# Reading an Antibody Interface on an Alphaproteobacterial Rieske Protein

An aspartate flanked on both sides by further aspartates sits in the middle of this site, on a Rieske domain-containing protein from Alphaproteobacteria. Such domains typically hold an iron-sulfur cluster. The binder is an antibody Fv with a heavy chain (HC) and a light chain (LC), and residues are numbered sequentially along each chain. Every structure and every outcome here is computed from predicted models; nothing was measured in a laboratory.

Target sequence: MSENGWHAICQNTDIDEGGMLPFEVGNFQVALYKVNGEIFATDNVCTHGMALLTDGFLDDDVVECPLHGGMFNVKTGKALCEPVDCDVKVYKTRQVDDRIEVLLSE

Starting antibody, HC then LC: VH: QVQLVQSGAEMKKPGASVKVSCKASGYTFTSSFMHWVRQAPGQGLEWMGWIIPFSGYTNYAQKFQDWVTMTRDTSINTAYMELRLRSDDTAVYYCARRSGEPGSNGAGDWGQGTLVTVSS VL: DIQMTQSPSFLSASVGDRVTITCRASQGIRNKLAWYQQKPGKAPKLLIYAASNLQRGVPSRFGGSGSGTEFTLTISSLQPEDFATYYCQQVLRTPKTFGPGTKVEIK

Here is the predicted structure of the unmutated complex.
């Protein structure tokens, strides 16, 4: 259920440290990442191609796209390595008890 | 074939800085993480940090955060590690390329090491 | 920080022996563990990545297993060139800590 654009996505315990979780809400395809106990969220579609970031690899706060090896900072969305040259959109997250919510705005 | 060739040994005093170079060949320098690892004489391995050469983005062990700087020059395929030295920083310093194996995160190719000796 | 331990610290063995080295992490690291071999005066050499995968060019007598917090490196039939120090490393998150090493010497 959304409230002021906030959508409940998962529980914190649903994602392992250094792990990722895909989620779809409406037209949004969202990737979640756990880095040092904190959850971050971005678009899940790589800006270079049609690959999903959650099918790739997470090393610290850097996600690597599985197709062509483009890299993004999951906290800021910044493109860090070719072939990506556009940042990925980030979403605000919050934790209410164990529930993770993501702010999705149109 | 991947090669990482490091600069030569250095002798320094506490409070000086050292800048160790690591020249890469045999792969696309900008496509992989470069790690820096040190080993004090007779001791084990200690991870210091990594750099993504394409962007210059770095991540350091907290222990080194205030006195290490990792940089690169992509025009000559060279990574650098600069360290403000204390008396206990005598070690061999290695650069190491992250393995190309998907998801491995391990260091697959290593430089020959650079001995930095710190004496008062 | 994730602490890494290894046992034994030191091992004396003969050519042909089966050797097992254990590595333990202070918290779960899934399969994000690497094993390295280091000979005196040389850089470490990657043997095993992702806990169990043999790096290209490494002899098949080397094997890795484990997940979570406990991992093993096995050498099925020790060869003269295998006398070295072996390190594990967790590669889940910074700092990417190494184990203290296991020195394997000729008996």
């Amino acid at each position: 259920m959304s409230e002021n654009g906030w959508h409940a996505i998962c529980q914190n315990t649903d994602i392992d440290e250094g792990g990722m979780l895909p989620f779809e809400v409406g037209n949004f395809q969202v990737a979640l990442y756990k880095v040092n106990g904190e959850i971050f969220a971005t678009d899940n579609v790589c800006t270079h191609g049609m690959a999903l970031l959650t099918d790739g690899f997470l090393d610290d706060d850097v996600v690597e796209c599985p197709l062509h090896g483009g890299m993004f900072n999951v906290k800021t969305g910044k493109a860090l390595c070719e072939p990506v040259d556009c940042d990925v959109k980030v979403y605000k997250t919050r934790q209410v008890d164990d529930r993770i919510e993501v702010l999705l705005s149109e | 074939q991947v090669q990482l060739v490091q600069s030569g040994a250095e002798m320094k005093k506490p409070g000086a800085s050292v800048k160790v170079s690591c020249k890469a060949s045999g792969y696309t320098f900008t496509s992989s993480f470069m790690h820096w690892v040190r080993q004090a004489p007779g001791q084990g391995l200690e991870w210091m940090g990594w750099i993504i050469p394409f962007s210059g983005y770095t991540n350091y062990a907290q222990k080194f955060q205030d006195w290490v700087t990792m940089t690169r020059d992509t025009s000559i395929n060279t990574a650098y590690m600069e360290l403000r030295l204390r008396s206990d920083d005598t070690a061999v310093y290695y650069c190491a390329r992250r393995s190309g194996e998907p998801g491995s995160n391990g260091a697959g190719d290593w430089g020959q090491g650079t001995l930095v000796t710190v004496s008062s | 920080d994730i602490q890494m331990t290894q046992s034994p610290s030191f091992l004396s063995a003969s050519v042909g022996d089966r050797v097992t080295i254990t590595c333990r992490a202070s918290q779960g690291i899934r399969n994000k563990l690497a094993w390295y071999q280091q000979k005196p005066g040389k850089a470490p050499k990657l043997l095993i990545y992702a806990a169990s995968n043999l790096q290209r060019g490494v002899p098949s007598r080397f094997g890795g297993s484990g997940s979570g917090t406990e991992f093993t490196l096995t050498i099925s039939s020790l060869q003269p060139e295998d006398f070295a120090t072996y390190y594990c490393q967790q590669v889940l998150r910074t700092p990417k800590t190494f184990g203290p090493g296991t020195k394997v010497e000729i008996k």

The central aspartate is the target's Asp60, between Asp59 and Asp61. Beside this acidic stretch lie greasy residues, Phe57, Leu58, Val62, Met71 and Leu80, with Glu17 and Glu82 further out. In the starting model, HC Trp50, HC Asn59, LC Thr94 and LC Lys96 all reach Asp60, while HC Arg98 pairs with Asp59 and Glu64. Each variant below is compared with the baseline, meaning the best design so far.

1. Suppose HC Gly103Asp were present in the starting design. Would this binder become a poorer binder of the target? Prediction: Yes, a much poorer one. Gly103, in CDR-H3, makes only slight contact with the target's Phe57. The aspartate replacement cannot be placed with confidence. A likely reason is charge: the site is already rich in acids, and this adds another. The starting design remains the baseline.

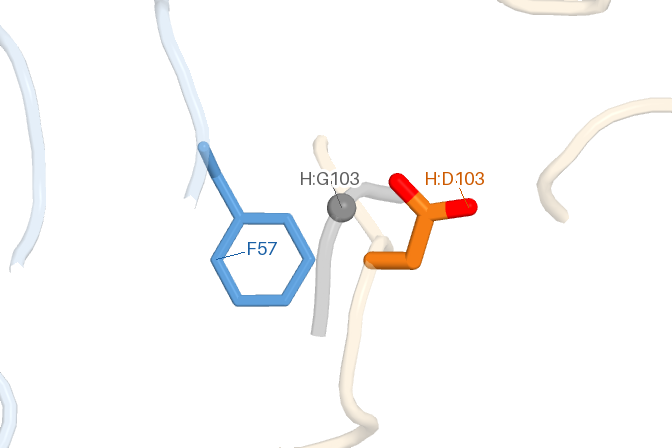
HC Gly103Asp near the target's Phe57, with the old side chain in gray, the new one in orange and target residues in blue. In every panel, a dashed line is a polar contact in that particular model; a bond that most other predictions lack is treated as absent in the text.

2. I'd be much obliged if you could tell me whether LC Thr94Tyr improves the affinity of this binder for the target. Prediction: No, affinity drops sharply. Thr94, in CDR-L3, holds the target's Asp60 twice, through its backbone and through its side chain. With tyrosine, the model gives no reliable position for the residue, so neither bond can be counted on. Tyrosine is much bulkier than threonine, which may be the trouble. The baseline is unchanged.

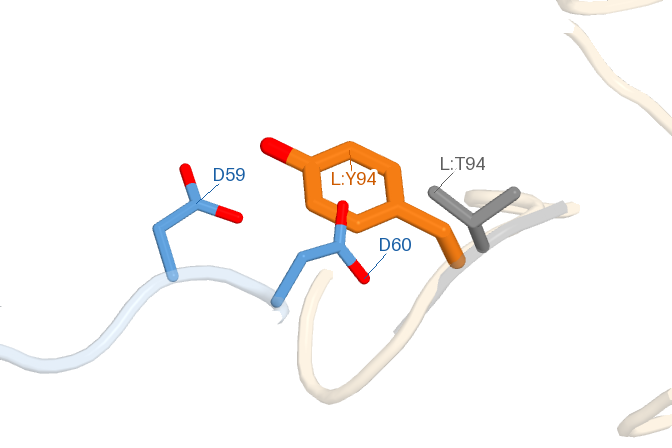
LC Thr94Tyr beside the target's Asp59 and Asp60, with the variant laid onto the earlier design's pose.

3. What happens to binding in the LC Arg93Tyr variant? Prediction: It likely goes down, and by a lot. Arg93, in CDR-L3, lies against the target's Glu17, forms a salt bridge with it and hydrogen-bonds to Asn36. Tyrosine still rests on Glu17 but loses the other two interactions, and neighboring LC Thr94 gives up its backbone hydrogen bond to Asp60. The probable cause is the missing positive charge opposite an acid. The baseline stays put.

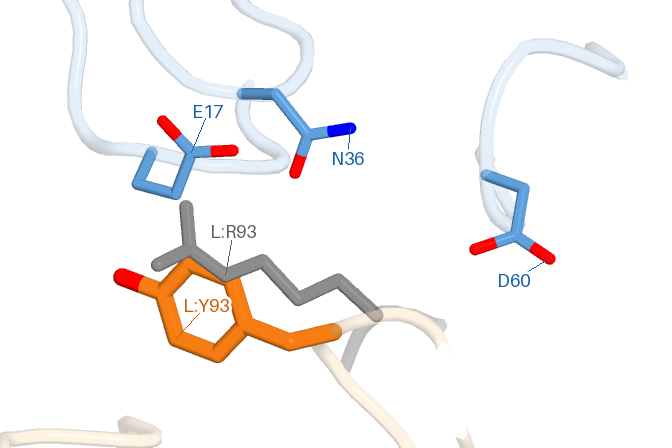
LC Arg93Tyr with the target's Glu17, Asn36 and Asp60.

4. Suppose HC Pro102Ile were present. Would this binder become a poorer binder of the target? Prediction: Yes, a poorer one. Pro102, in CDR-H3, touches the target's Phe57. Isoleucine touches more: Phe57, Glu64, Pro66 and Gly69. Yet HC Trp50 loses both its hydrogen bond to Asp60 and its packing there, and HC Arg98 loses its salt bridge with Asp59. The extra greasy contact seems not to repay those polar losses. The baseline is still the starting design.

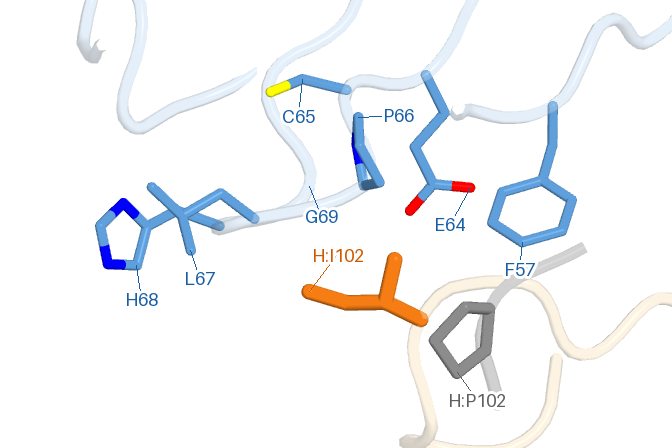
HC Pro102Ile with the target's Phe57, Glu64, Cys65, Pro66, Leu67, His68 and Gly69, the old binder laid onto the new pose.

5. I'd be much obliged if you could tell me whether HC Asn105Phe improves the affinity of this binder for the target. Prediction: Yes, affinity improves. Asn105, in CDR-H3, rests only on the target's Asp59. Phenylalanine keeps that contact and adds Phe57 and Leu58. A larger, aromatic side chain probably suits these two greasy neighbors better than a small polar one. This replacement is carried forward, so the baseline now has HC Phe105.

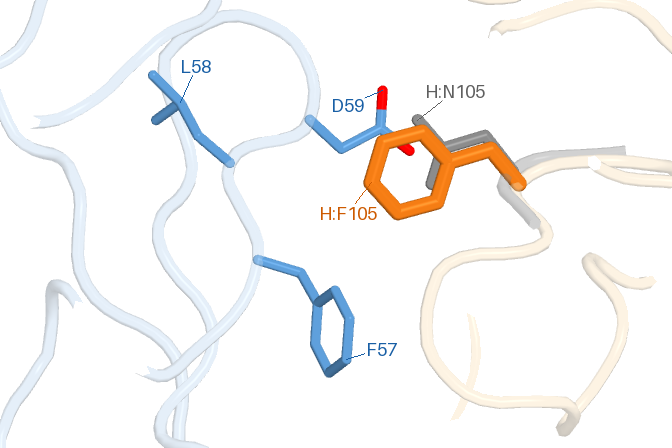
HC Asn105Phe with the target's Phe57, Leu58 and Asp59.

6. What happens to binding in the HC Trp50Asn/LC Arg93Gln variant? Prediction: It likely goes down, and by a lot. Trp50, in CDR-H2, hydrogen-bonds to the target's Asp60 and packs on it and Val62; asparagine keeps no steady contact. At LC 93, arginine's packing on Glu17 fades to a light touch. HC Asn59 and LC Lys96 also lose their links to Asp60. Asparagine is smaller and not aromatic, and glutamine has no charge, but the pair cannot be separated to assign blame. The baseline is kept.

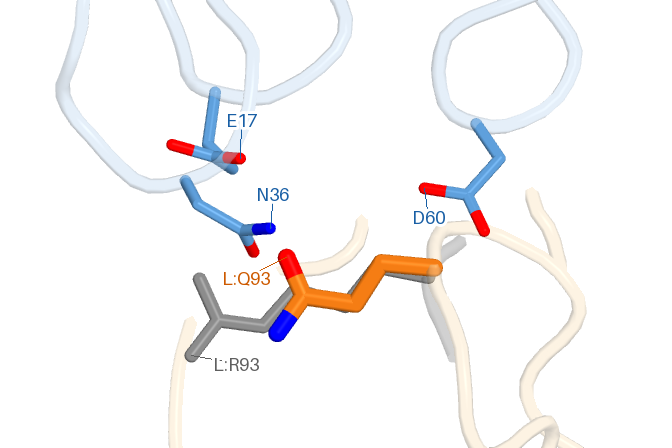
LC Arg93Gln with the target's Glu17, Asn36 and Asp60.

7. Suppose HC Gly103Asp were present, this time alongside HC Phe105. Would this binder become a poorer binder of the target? Prediction: Yes, a poorer one. The aspartate now has a confident position and packs on the target's Phe57, more contact than glycine offers. The forecast is still a loss, which again fits the idea that one more negative charge is unwelcome near an acidic surface. The baseline does not change.

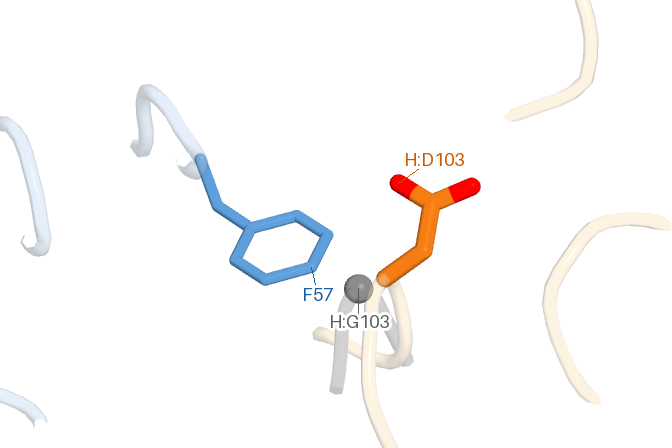
HC Gly103Asp, in the design carrying HC Phe105, with the target's Phe57.

8. I'd be much obliged if you could tell me whether LC Arg93Pro improves the affinity of this binder for the target. Prediction: No, affinity drops sharply. Arginine's packing on the target's Glu17 disappears, and proline only grazes Asn36 and Asp60. Proline is uncharged and cannot answer the acid at Glu17, the same shortcoming that tyrosine has here. The baseline keeps LC Arg93.

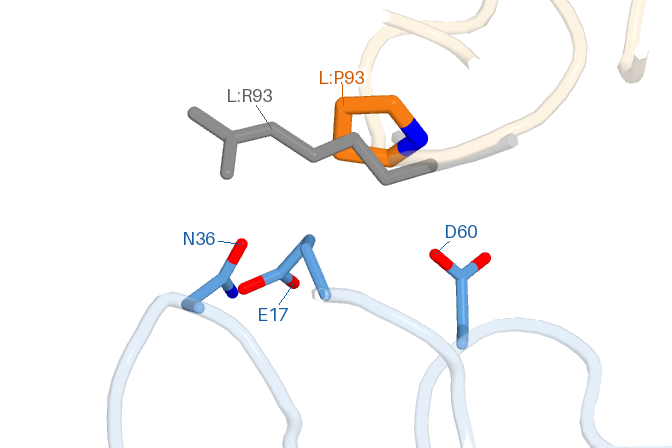
LC Arg93Pro with the target's Glu17, Asn36 and Asp60.

9. What happens to binding in the HC Tyr57Lys/HC Gly103Ile variant? Prediction: It likely goes down, and by a lot. Tyr57, in CDR-H2, hydrogen-bonds to the target's Asp61 and Asn73 and packs on Asp61, Val62 and Leu80. Gly103 only brushes Phe57. Neither replacement can be placed confidently. Lysine lacks tyrosine's aromatic ring, which may matter beside Val62 and Leu80, but the two changes came together and their shares are unknown. The baseline holds.

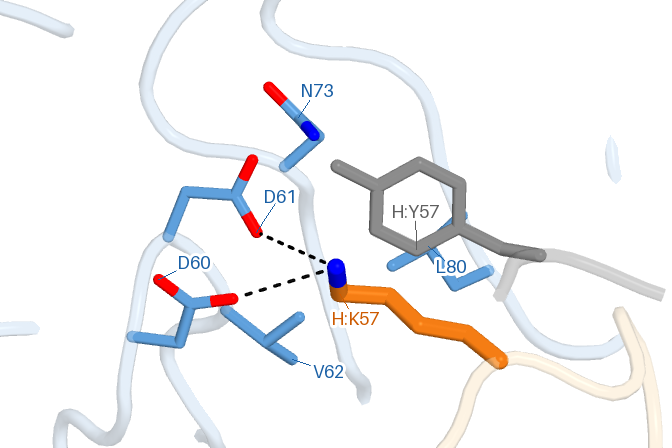
HC Tyr57Lys with the target's Asp60, Asp61, Val62, Asn73 and Leu80.

10. Suppose HC Tyr57Pro were present. Would this binder become a poorer binder of the target? Prediction: Yes, a much poorer one. This time position 57 changes alone. Proline has neither the ring nor the hydroxyl that lets tyrosine combine packing with hydrogen bonds, and the model finds no dependable placement for it. Losing both features at once is the likely reason. HC Tyr57 stays in the baseline.

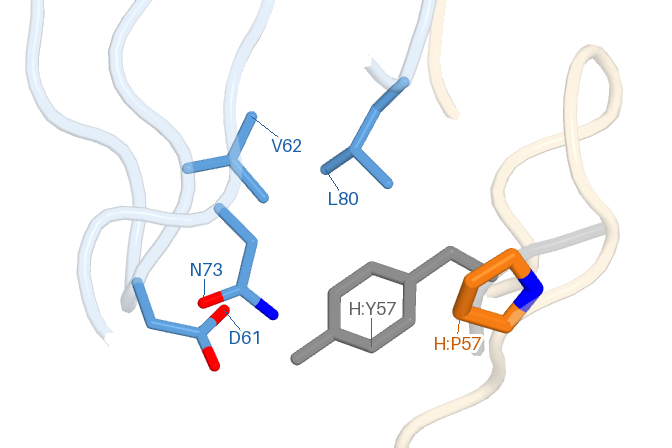
HC Tyr57Pro with the target's Asp61, Val62, Asn73 and Leu80, the variant laid onto the earlier design's pose.

11. I'd be much obliged if you could tell me whether HC Phe105Trp improves the affinity of this binder for the target. Prediction: No, affinity drops sharply. Tryptophan keeps the target's Phe57 and Asp59, leaves Leu58, and gains packing and a hydrogen bond at Glu64. However, the whole pose shifts: HC Phe33 lets go of Asp59 and Val62, and HC Trp50 loses its hydrogen bond to Asp60. New contacts from HC Ile52 and HC Pro102 do not make up for it. Tryptophan's extra bulk is the probable culprit. The baseline retains HC Phe105.

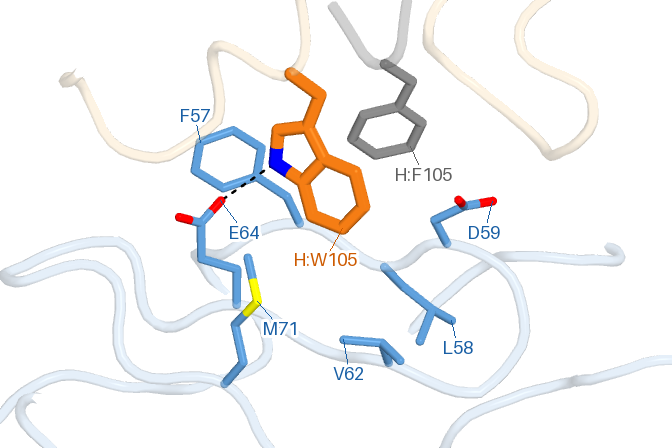
HC Phe105Trp with the target's Phe57, Leu58, Asp59, Val62, Glu64 and Met71.

12. What happens to binding in the LC Thr94Ser variant? Prediction: It likely goes up. Serine makes the same listed contacts as threonine, a backbone hydrogen bond and a side-chain one, both to the target's Asp60. The two residues share a hydroxyl, and serine is slightly smaller, but the contacts do not explain the gain. The replacement is carried forward, and the baseline now has HC Phe105 and LC Ser94.

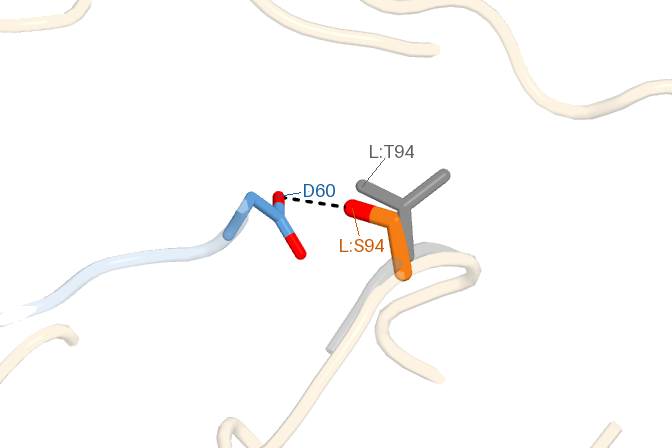
LC Thr94Ser with the target's Asp60.

13. Suppose LC Ser94Pro were present. Would this binder become a poorer binder of the target? Prediction: Yes, a much poorer one. Serine's two hydrogen bonds to the target's Asp60 give way to a residue with no confident position. Proline has no hydroxyl, so the side-chain bond cannot be remade, which is a plausible reason for the fall. LC Ser94 stays in the baseline.

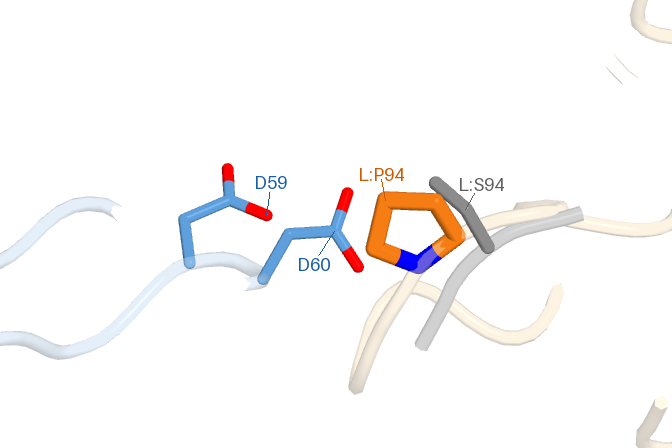
LC Ser94Pro with the target's Asp59 and Asp60, the variant laid onto the earlier design's pose.

14. I'd be much obliged if you could tell me whether HC Pro102Ala/LC Arg93Gly improves the affinity of this binder for the target. Prediction: No, affinity drops. Alanine still packs on the target's Phe57, as proline does. Glycine, though, gives up arginine's packing and salt bridge at Glu17 and only skims Asp60. The lost charge at LC 93 is the more visible damage, but nothing here tests either replacement alone. The baseline is unaltered.

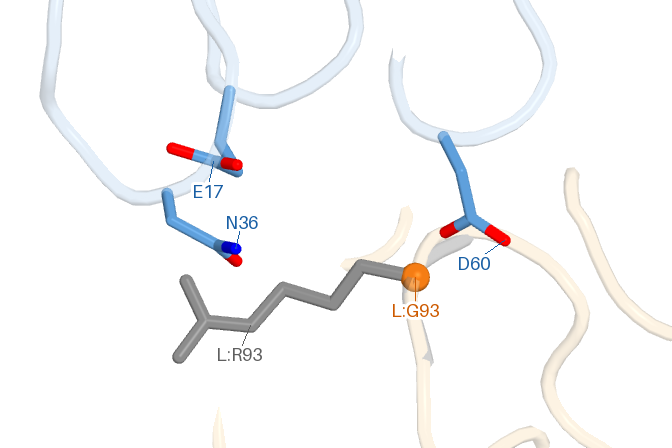
LC Arg93Gly with the target's Glu17, Asn36 and Asp60.

15. What happens to binding in the HC Ile52Phe variant? Prediction: It likely goes down, and by a lot. Ile52, in CDR-H2, packs on the target's Val62 and Leu80. Phenylalanine keeps Leu80 and trades Val62 for Met71. HC Phe54 gains packing on Leu80 and Val84, but HC Phe33 loses Asp59, HC Trp50 loses Val62, and HC Ser55 loses its hydrogen bond to the backbone of Leu80. The larger ring probably crowds its neighbors. The baseline keeps HC Ile52.

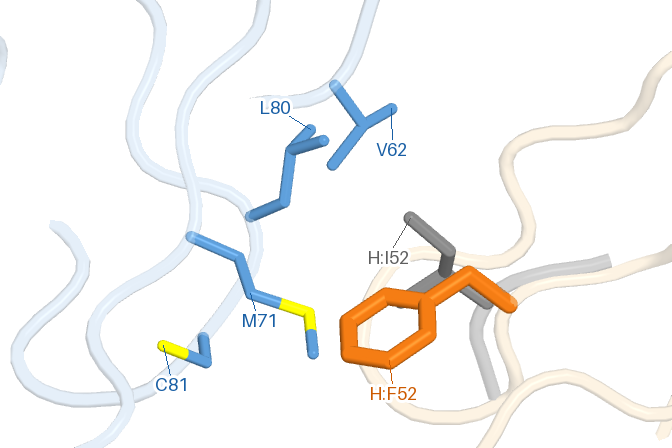
HC Ile52Phe with the target's Val62, Met71, Leu80 and Cys81.

16. Suppose HC Tyr57Phe were present. Would this binder become a poorer binder of the target? Prediction: Yes, a much poorer one. Phenylalanine still packs on the target's Val62 and Leu80 and now on Asn73, but the hydrogen bonds to Asp61 and Asn73 are gone. The two side chains differ only by a hydroxyl, so its loss is the likely reason. HC Tyr57 remains in the baseline.

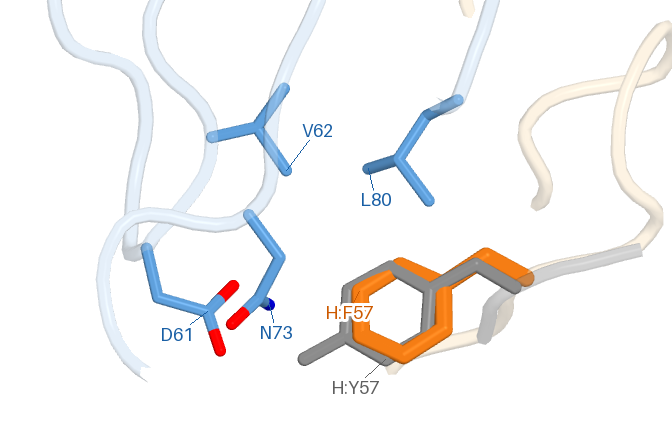
HC Tyr57Phe with the target's Asp61, Val62, Asn73 and Leu80.

17. I'd be much obliged if you could tell me whether HC Phe54Asp/LC Arg93Lys improves the affinity of this binder for the target. Prediction: Yes, affinity improves. Phe54, in CDR-H2, packs on the target's Cys81 and Glu82. Aspartate keeps Cys81 and hydrogen-bonds to the backbone of Glu82, despite sitting near that residue's like charge. HC Ser55 also gains a backbone-to-backbone hydrogen bond with Leu80. On the light chain, lysine still packs on Glu17 and stays positive, though the salt bridge is no longer seen. The new polar contacts may help, but the gain belongs to the pair. Both replacements join the baseline.

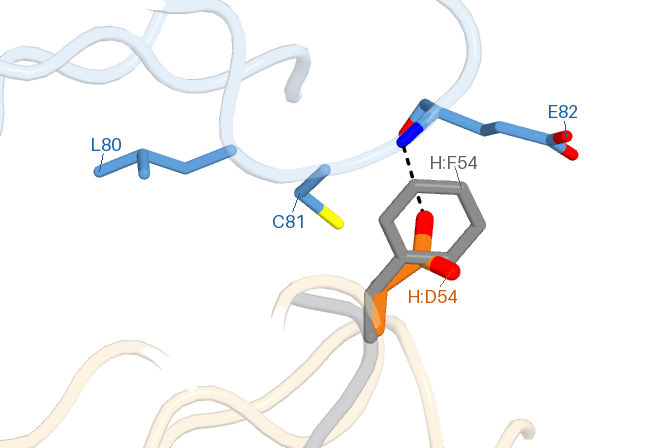
HC Phe54Asp with the target's Leu80, Cys81 and Glu82.

18. What happens to binding in the HC Asn59Lys variant? Prediction: It likely stays put. Asn59, in CDR-H2, hydrogen-bonds to the target's Asp60. Lysine swaps that for packing on Asp60 and a salt bridge with Asp61, but it also comes close to the target's Lys75, another positive charge. Gain and cost may roughly cancel. The baseline goes on with HC Asn59.

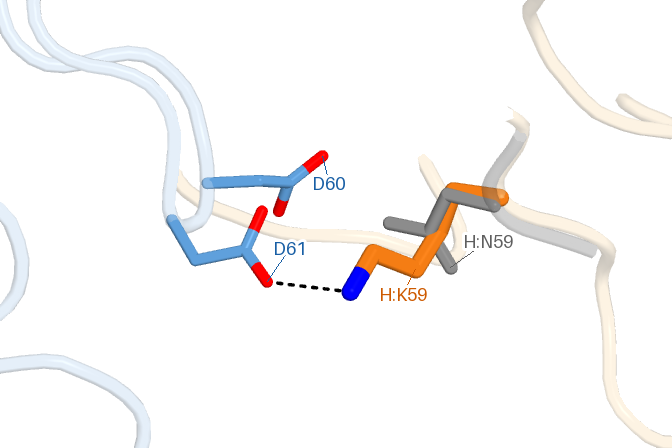
HC Asn59Lys with the target's Asp60 and Asp61.

The best design overall is therefore the baseline carrying HC Asn105Phe, HC Phe54Asp, LC Thr94Ser and LC Arg93Lys. It is predicted to bind far better than the starting antibody, with a confidently modelled interface.

Final antibody, HC then LC: VH: QVQLVQSGAEMKKPGASVKVSCKASGYTFTSSFMHWVRQAPGQGLEWMGWIIPDSGYTNYAQKFQDWVTMTRDTSINTAYMELRLRSDDTAVYYCARRSGEPGSFGAGDWGQGTLVTVSS VL: DIQMTQSPSFLSASVGDRVTITCRASQGIRNKLAWYQQKPGKAPKLLIYAASNLQRGVPSRFGGSGSGTEFTLTISSLQPEDFATYYCQQVLKSPKTFGPGTKVEIK

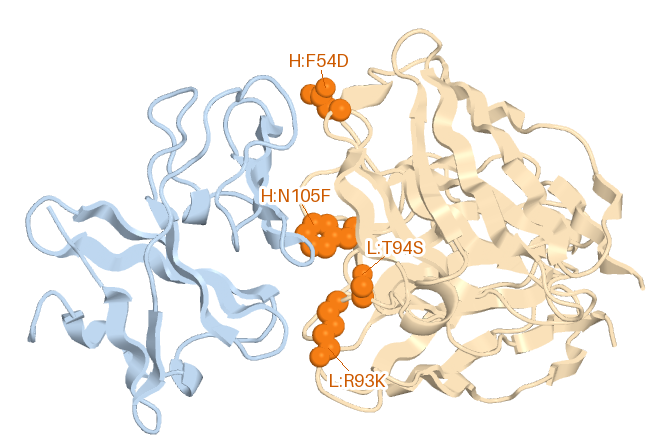
The whole final complex, target in pale blue and binder in pale orange, with side chains that differ from the start shown as orange spheres.

What does this target want from a binder? Around Asp59, Asp60 and Asp61, the predictions favor hydrogen-bonding and positively charged side chains. HC Tyr57 is the clearest case: it needs both ring and hydroxyl, since phenylalanine and proline each fare much worse alone. LC 94 favors a small hydroxyl residue, serine over threonine, and tolerates neither tyrosine nor proline. HC 59 accepts asparagine or lysine about equally. HC Arg98 and LC Lys96 hold salt bridges in the final model, but neither was varied.

Near Glu17, LC 93 favors a positive charge. Tyrosine and proline fail there on their own, glutamine and glycine fail in company, and lysine succeeds only as part of a pair.

Over the greasy patch, fit appears to count more than size. HC 105 favors phenylalanine over both asparagine and tryptophan, HC 52 favors isoleucine over phenylalanine, and HC 102 favors proline over isoleucine. HC 103 is best left as glycine, since aspartate is predicted to hurt in two different baselines. HC Trp50 looks valuable for its grip on Asp60 and Val62, though it was changed only alongside another residue. At the Glu82 edge, aspartate at HC 54 appears acceptable, again with its own share unproven.

What to avoid, on these predictions, is extra negative charge beside Phe57, lost charge opposite Glu17, and added bulk that pulls neighboring residues off Asp60.